The starting design is a helical minibinder that lays its second helix across the target, a DUF86 domain-containing protein.

Target: MRRSDLDFLLDIKTECEVIIRHTGNKSFQEFFENELLSRAIERSLEIIGKASKSVSELMKKEHSKIEWKKIAGLRDVIIHQYFGVDYDLIWDVIHNKVPDLYDQIIKILKAKT

Starting design: SEEEAKREFLRLYEIYLPEFRRLVSAGGGKLARNTYASILFIYRAARDGRISYSEALEHLLAVVERYRRRAAQ

This is the structural model for those sequences.
Amino acid sequence: MRRSDLDFLLDIKTECEVIIRHTGNKSFQEFFENELLSRAIERSLEIIGKASKSVSELMKKEHSKIEWKKIAGLRDVIIHQYFGVDYDLIWDVIHNKVPDLYDQIIKILKAKT
Amino acid sequence: SEEEAKREFLRLYEIYLPEFRRLVSAGGGKLARNTYASILFIYRAARDGRISYSEALEHLLAVVERYRRRAAQ
């Protein structure tokens, strides 16, 4: 595994942990009404998207179960929009897709040790 | 004027936000959830000066009308 890929995977892992830890027991209303929390999680999703874009093509090919392009695209959808945003989709990403991504990242990291 | 738009926006915000909060709390679907969150973020954008209250009023009316139109289907 390249050193840069390791750094990107660790960034993804860390931000997934932040999201899971702080949203796992929240309702849709509790999450979006908490302005500080929702802004922090938006930042975490941005970091995940950036790191996913930067992972090498070899790593992406070896782990194609992960939807690397869709994850990288999260950054563009979430940031700085207030009209036309699919907040229910964002909620689904937080609650379902992030935990799935986290599990896949952990498997990669364990296999490479 | 921008002052008139602000007063009307805030008046409607005080009516619609609780209505959609109730719909979401009552198990409202994707449309109710998206409308509720849109109202919150439109307000925050206007409060923070990222959009004018005239723009916020237009957006608020648009998202509520979209909800009503689709919910009537």

Along that helix, the binder's Ala37, Leu40 and Phe41 meet an aromatic patch formed by the target's Phe28, Phe32 and Tyr87. At one end, the binder's Lys30, Arg33 and Asn34 engage target Asp86 and Asp88; at the other, Arg44 and Arg47 pair with target Glu35. The first helix reaches target Gln29 and Glu33. Nothing here has been made or assayed, so all structures and outcomes are computed.

What happens with leucine in place of the binder's Ala37, isoleucine in place of Phe41 and phenylalanine in place of Ile42?

Prediction: The modelled interface deteriorates sharply. Leu37 adds contact with target Phe32 and Phe42 finds target Phe83, but Ile41 trades Phe32 for Tyr82. Binder Lys30 and Asn34 also lose their bonds to target Asp86.

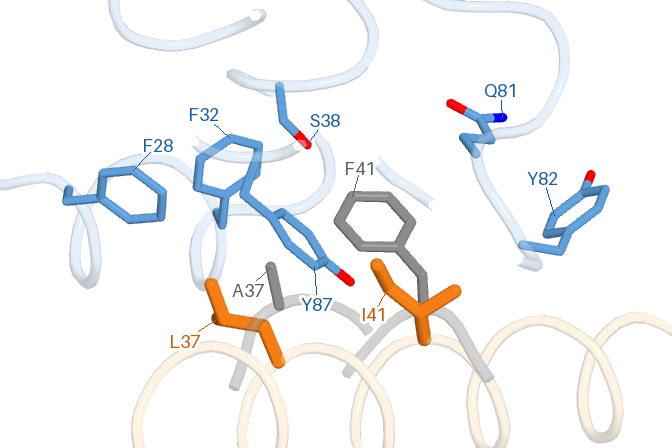
Leu37 and Ile41 near target Phe28, Phe32 and Tyr87, with old side chains gray, new ones orange and target residues blue. In every panel, a dashed line is a polar contact in that particular model; the discussion ignores those that don't recur across predictions.

How does the binder fare with threonine in place of Arg21, arginine in place of Asn34 and tyrosine in place of Phe41?

Prediction: It is a far poorer predicted binder, with no reliable placement on the target. Compact Asn34 hydrogen-bonds to target Asp86 and the backbone of Tyr87 and Asp88, a fit arginine may struggle to reproduce, though the cause is not isolated.

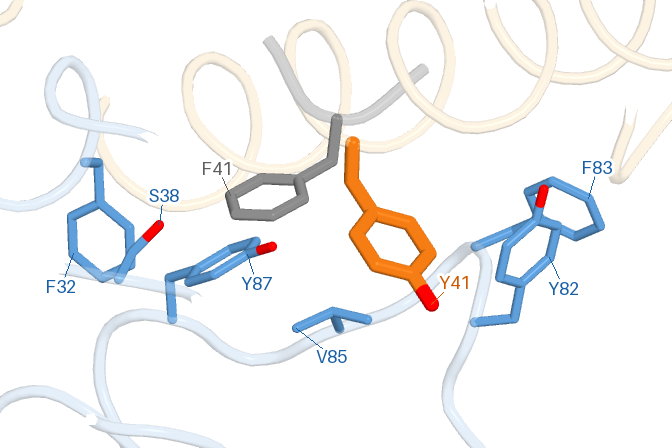
Tyrosine at binder position 41, near target Phe32, Tyr82 and Tyr87.

What about isoleucine in place of Ala37, tryptophan in place of Phe41 and tyrosine in place of Arg44?

Prediction: These substitutions are expected to reduce affinity greatly. Trp41 reaches additional target residues, Ser38 and Gln81, but Ile37 gives up target Phe28. Tyr44 still lies against target Glu35, without arginine's salt bridge or its hydrogen bonds to the backbone of Phe32 and Glu33.

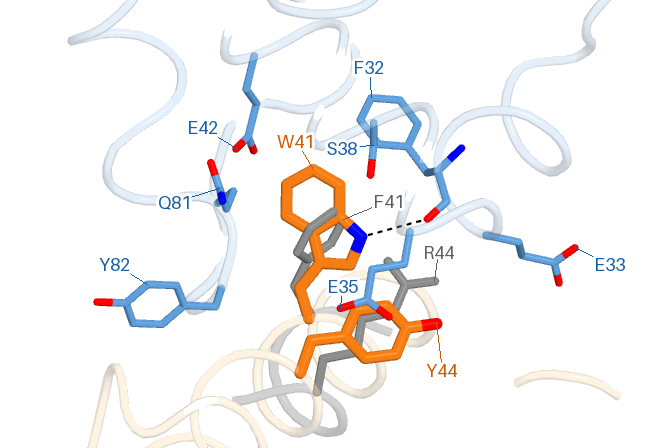
Trp41 and Tyr44 beside target Phe32, Glu35 and Ser38.

What follows from serine in place of Tyr36, glutamate in place of Arg44 and leucine in place of Ala45?

Prediction: The variant is computed to be highly unfavorable, and its position is uncertain. Serine removes the ring that meets target Gln29 and Glu33, leucine adds bulk by target Tyr82, and glutamate would face the like charge of target Glu35.

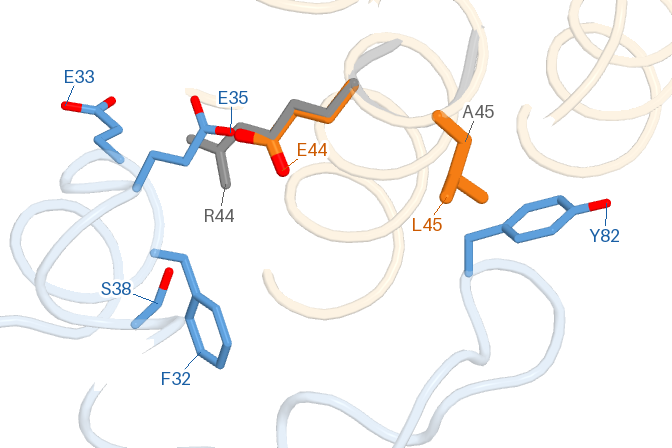
Glu44 and Leu45, laid onto the earlier design's pose, near target Glu35 and Tyr82.

How do arginine in place of Pro18, aspartate in place of Ser25 and glutamate in place of the binder's Arg33 play out?

Prediction: This is expected to be a much weaker binder. Position 18 stays clear of the target, and Asp25 drops serine's hydrogen bond to target Gln29. The binder's new Glu33 loses target Phe28 and Asp88, plausibly through charge repulsion, while Asn34 loses bonds nearby.

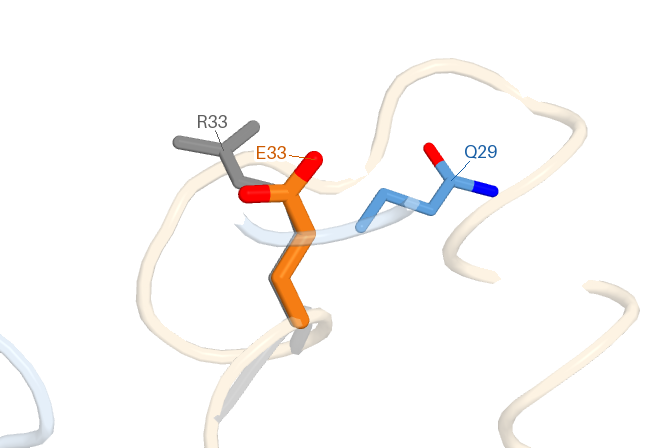
Glutamate at binder position 33 and target Gln29, with the old binder laid onto the new pose.

What comes of leucine in place of Val24, leucine in place of Phe41 and glutamine in place of Arg44?

Prediction: The modelled interface deteriorates severely, leaving no trustworthy arrangement. Besides enlarging the side chain by target Gln29, the variant removes both the ring against target Phe32 and Tyr87 and a positive partner for Glu35.

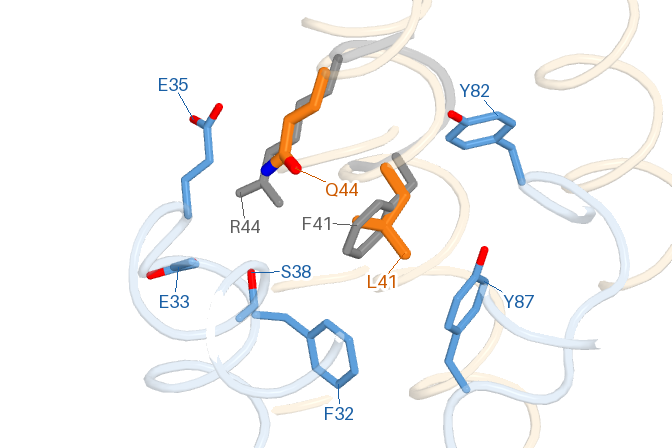
Gln44 and Leu41 near target Phe32, Glu35 and Tyr87.

And leucine in place of Ala37, arginine in place of Leu40 and tyrosine in place of Phe41?

Prediction: Affinity is expected to fall steeply, and the binding mode is unresolved. All three positions face the target's aromatic patch, which may not accommodate this much added bulk and polarity.

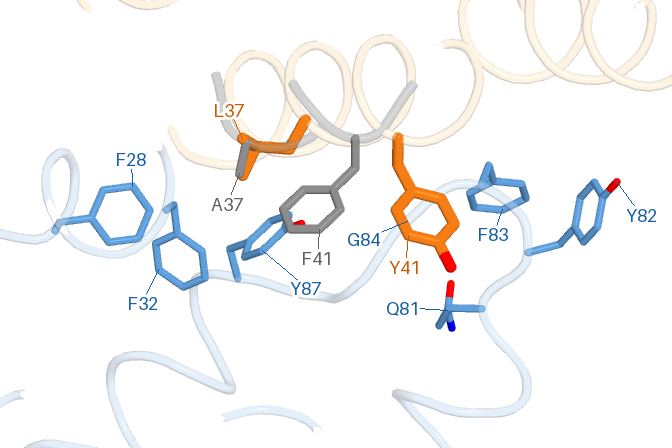
Tyr41 and Leu37 near target Phe28, Phe32 and Tyr87.

What does methionine in place of Arg47 do alone?

Prediction: The substitution is computed to be strongly unfavorable. Uncharged methionine makes no lasting target contact, and binder Arg44 also loses its salt bridge to target Glu35. The two arginines appear to hold that carboxylate together.

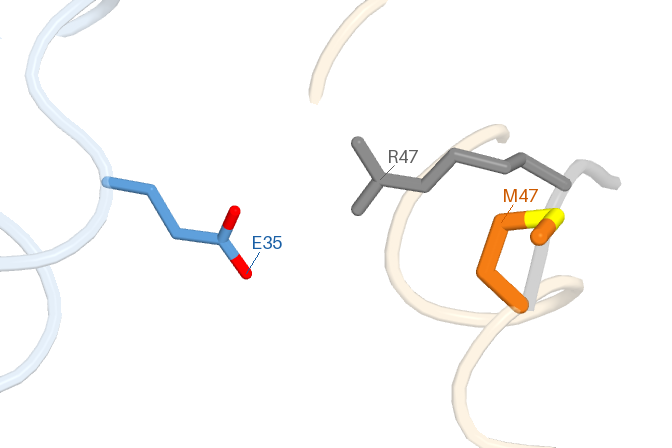
Methionine at binder position 47, with target Glu35.

What is the effect of serine in place of Val24?

Prediction: The modelled interface is about as good as before. Valine rests against target Gln29, whereas serine only grazes Phe28, so this contact seems dispensable. The starting design remains the best design so far.

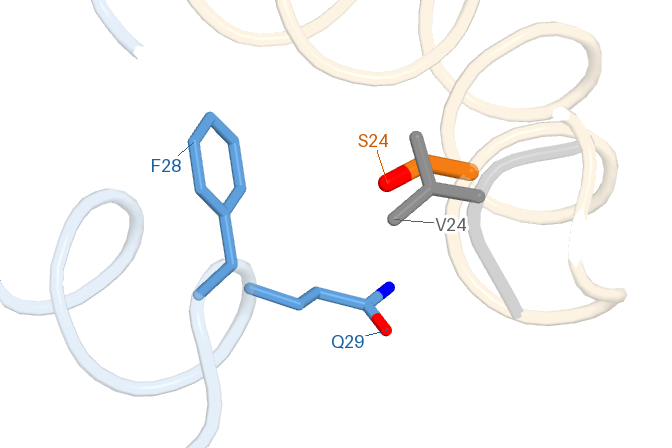
Serine at binder position 24, with target Phe28 and Gln29.

What happens with asparagine in place of the binder's Arg33, isoleucine in place of Leu40 and isoleucine in place of Ala62?

Prediction: The modelled interface improves. Asn33 keeps target Phe28 and exchanges the salt bridge to Asp88 for a hydrogen bond. Ile40 retains light contact with target Phe32, and Ile62 has no persistent partner. Binder Val24 and Tyr36 now reach Phe28, suggesting a snugger fit, though no single substitution can be credited. This becomes the best design so far.

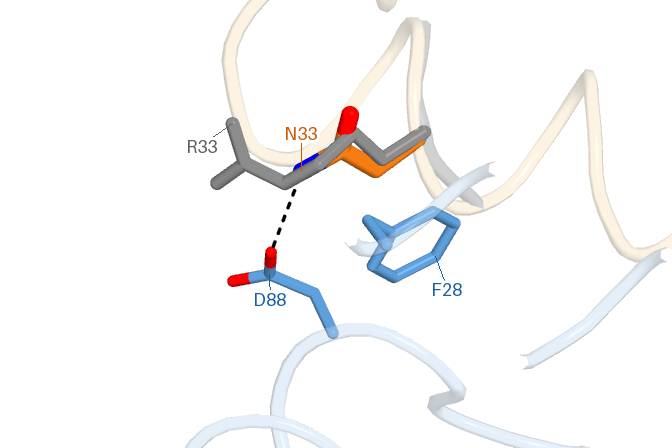
Asparagine at binder position 33, with target Phe28 and Asp88.

On that background, what about alanine in place of Arg21?

Prediction: This is a better predicted binder. Alanine gives up the salt bridge to target Glu33 and only brushes Gln29, so the contacts do not explain the gain. It is carried forward as the best design so far.

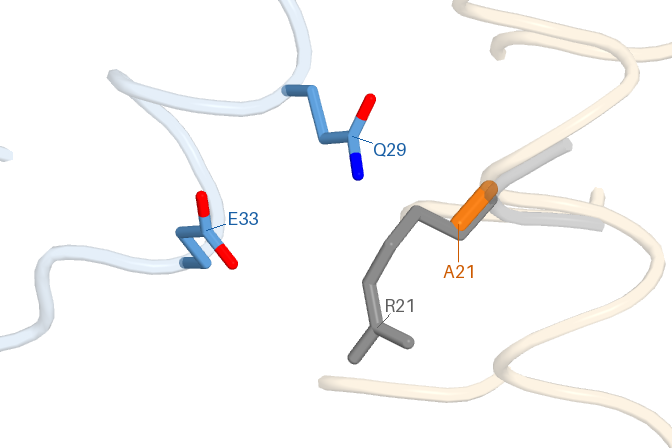
Alanine at binder position 21, with target Gln29 and Glu33.

How does glutamate in place of Arg47 compare?

Prediction: It is expected to reduce affinity substantially. The salt bridge to target Glu35 disappears, and binder Phe41 slips away from target Ile79 and His80. As with methionine, losing the positive charge is the likely cause.

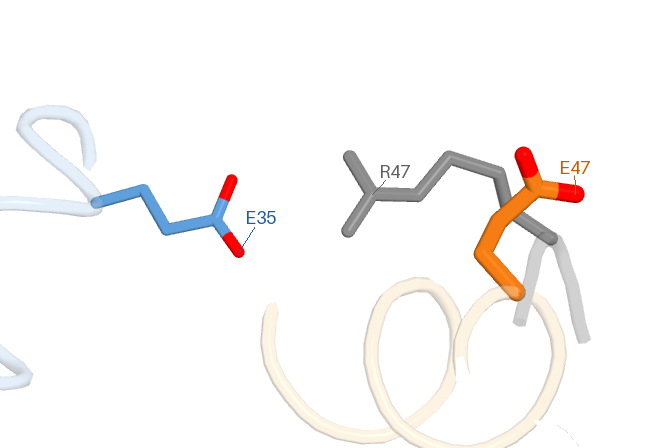
Glutamate at binder position 47, with target Glu35.

What follows from asparagine in place of Ile40?

Prediction: The variant is a much poorer predicted binder and cannot be placed with confidence. Isoleucine's light contact with target Phe32 and Glu33 hardly accounts for this, although a polar amide may sit badly beside that ring or destabilize the helix.

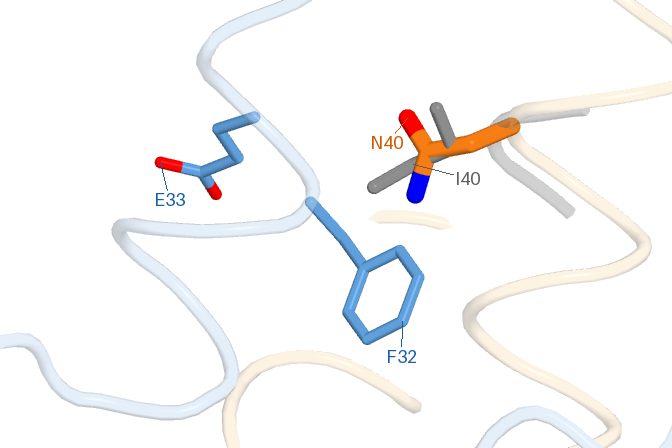
Asparagine at binder position 40, with target Phe32 and Glu33.

What does serine in place of Ile42 do?

Prediction: This is expected to be a weaker binder. A glancing contact with target Tyr82 goes, and binder Phe41 loses target His80. Isoleucine may help by supporting its aromatic neighbor.

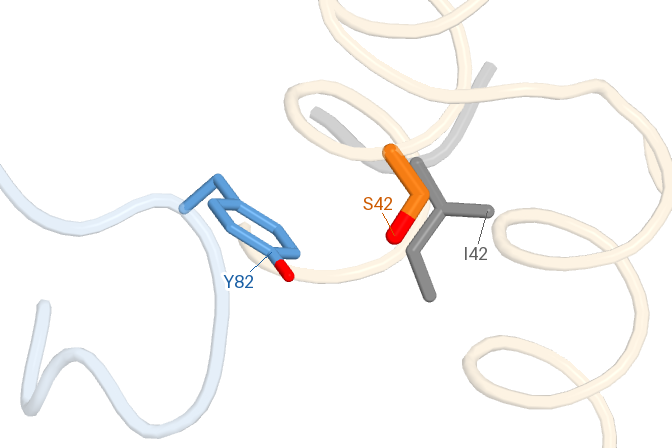
Serine at binder position 42, with target Tyr82.

What about leucine in place of Phe41 by itself?

Prediction: The modelled interface deteriorates markedly. In the best design so far, phenylalanine spans target Phe32, Ile79, His80 and Tyr87; leucine keeps only Tyr87. Binder Val24 and Tyr36 also leave target Phe28, suggesting that the ring seats the whole binder.

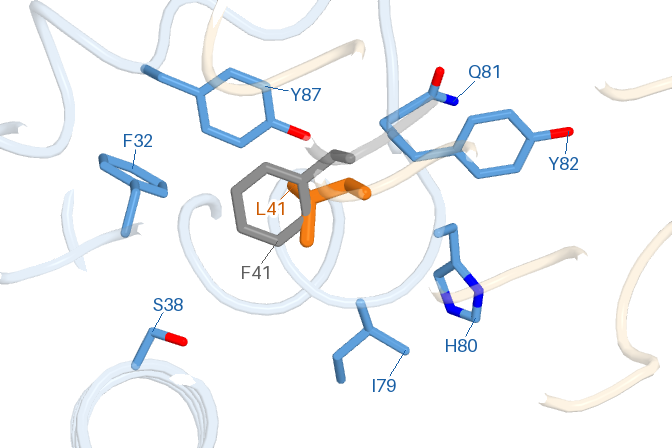
Leucine at binder position 41, near target Phe32, Ile79, His80 and Tyr87.

How do tyrosine in place of Phe41, isoleucine in place of Ala45 and leucine in place of Ile51 fare?

Prediction: Together they are computed to be very unfavorable. Tyr41 hydrogen-bonds to target Glu42 and reaches Ile78 but leaves Ile79 and His80, perhaps steered by its hydroxyl. Ile45 keeps target Tyr82, while binder Leu51 and His59 lose it.

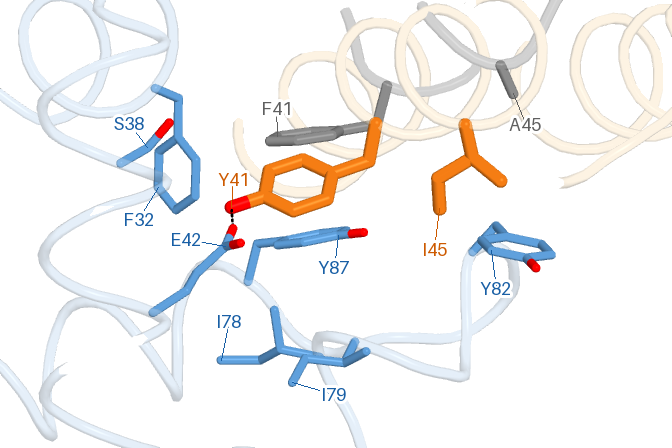
Tyr41 and Ile45 near target Glu42, Ile78, Tyr82 and Tyr87.

What comes of histidine in place of Phe41, leucine in place of Ala45 and alanine in place of His59?

Prediction: A far weaker binder is expected, with no dependable docking. Histidine offers the hydrophobic site a smaller, more polar ring, while the other substitutions both alter side chains that meet target Tyr82.

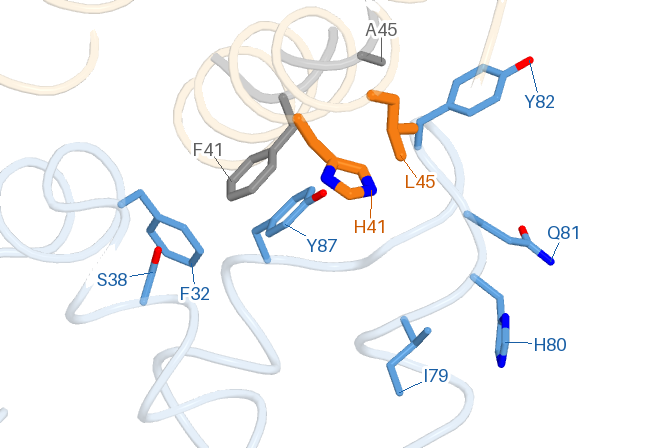
His41 and Leu45 near target Phe32, Tyr82 and Tyr87.

The best design overall has alanine in place of Arg21, asparagine in place of Arg33, isoleucine in place of Leu40 and isoleucine in place of Ala62. It is a better predicted binder than the start, with a confidently modelled interface.

Final design: SEEEAKREFLRLYEIYLPEFARLVSAGGGKLANNTYASIIFIYRAARDGRISYSEALEHLLIVVERYRRRAAQ

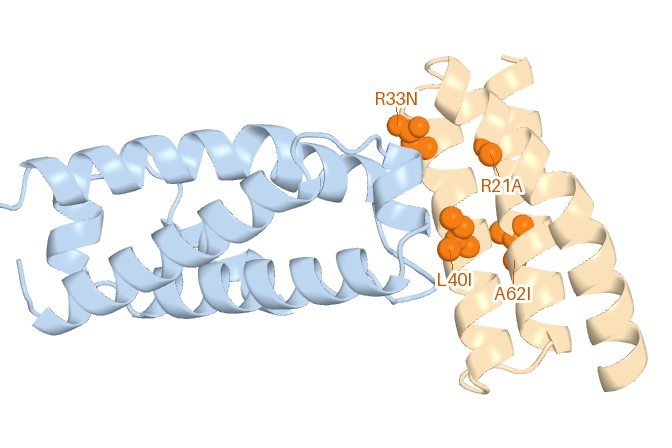
The final complex, target pale blue and binder pale orange, with side chains that differ from the start as orange spheres.

The predictions favor a hydrophobic center with polar contacts at both ends. At the center, binder Phe41 spans target Phe32, Ile79, His80 and Tyr87, flanked by nonpolar side chains at 40 and 42. Every variant replacing Phe41 fares much worse, although only leucine is tried alone. Alanine at 37 and 45 is the safer choice, with larger residues tried only in combinations.

At one end, the predictions favor binder Arg44 and Arg47 facing target Glu35, with the clearest evidence for Arg47. At the other, the best design uses Lys30, Asn33 and Asn34 to bond with the target's Asp86 to Asp88 stretch. On the first helix, alanine is preferred to arginine at 21, and 24 tolerates serine. The things to avoid are acidic side chains facing the target's carboxylates, small polar residues at 40 or 42, and new contacts gained at the expense of the central ring's fit.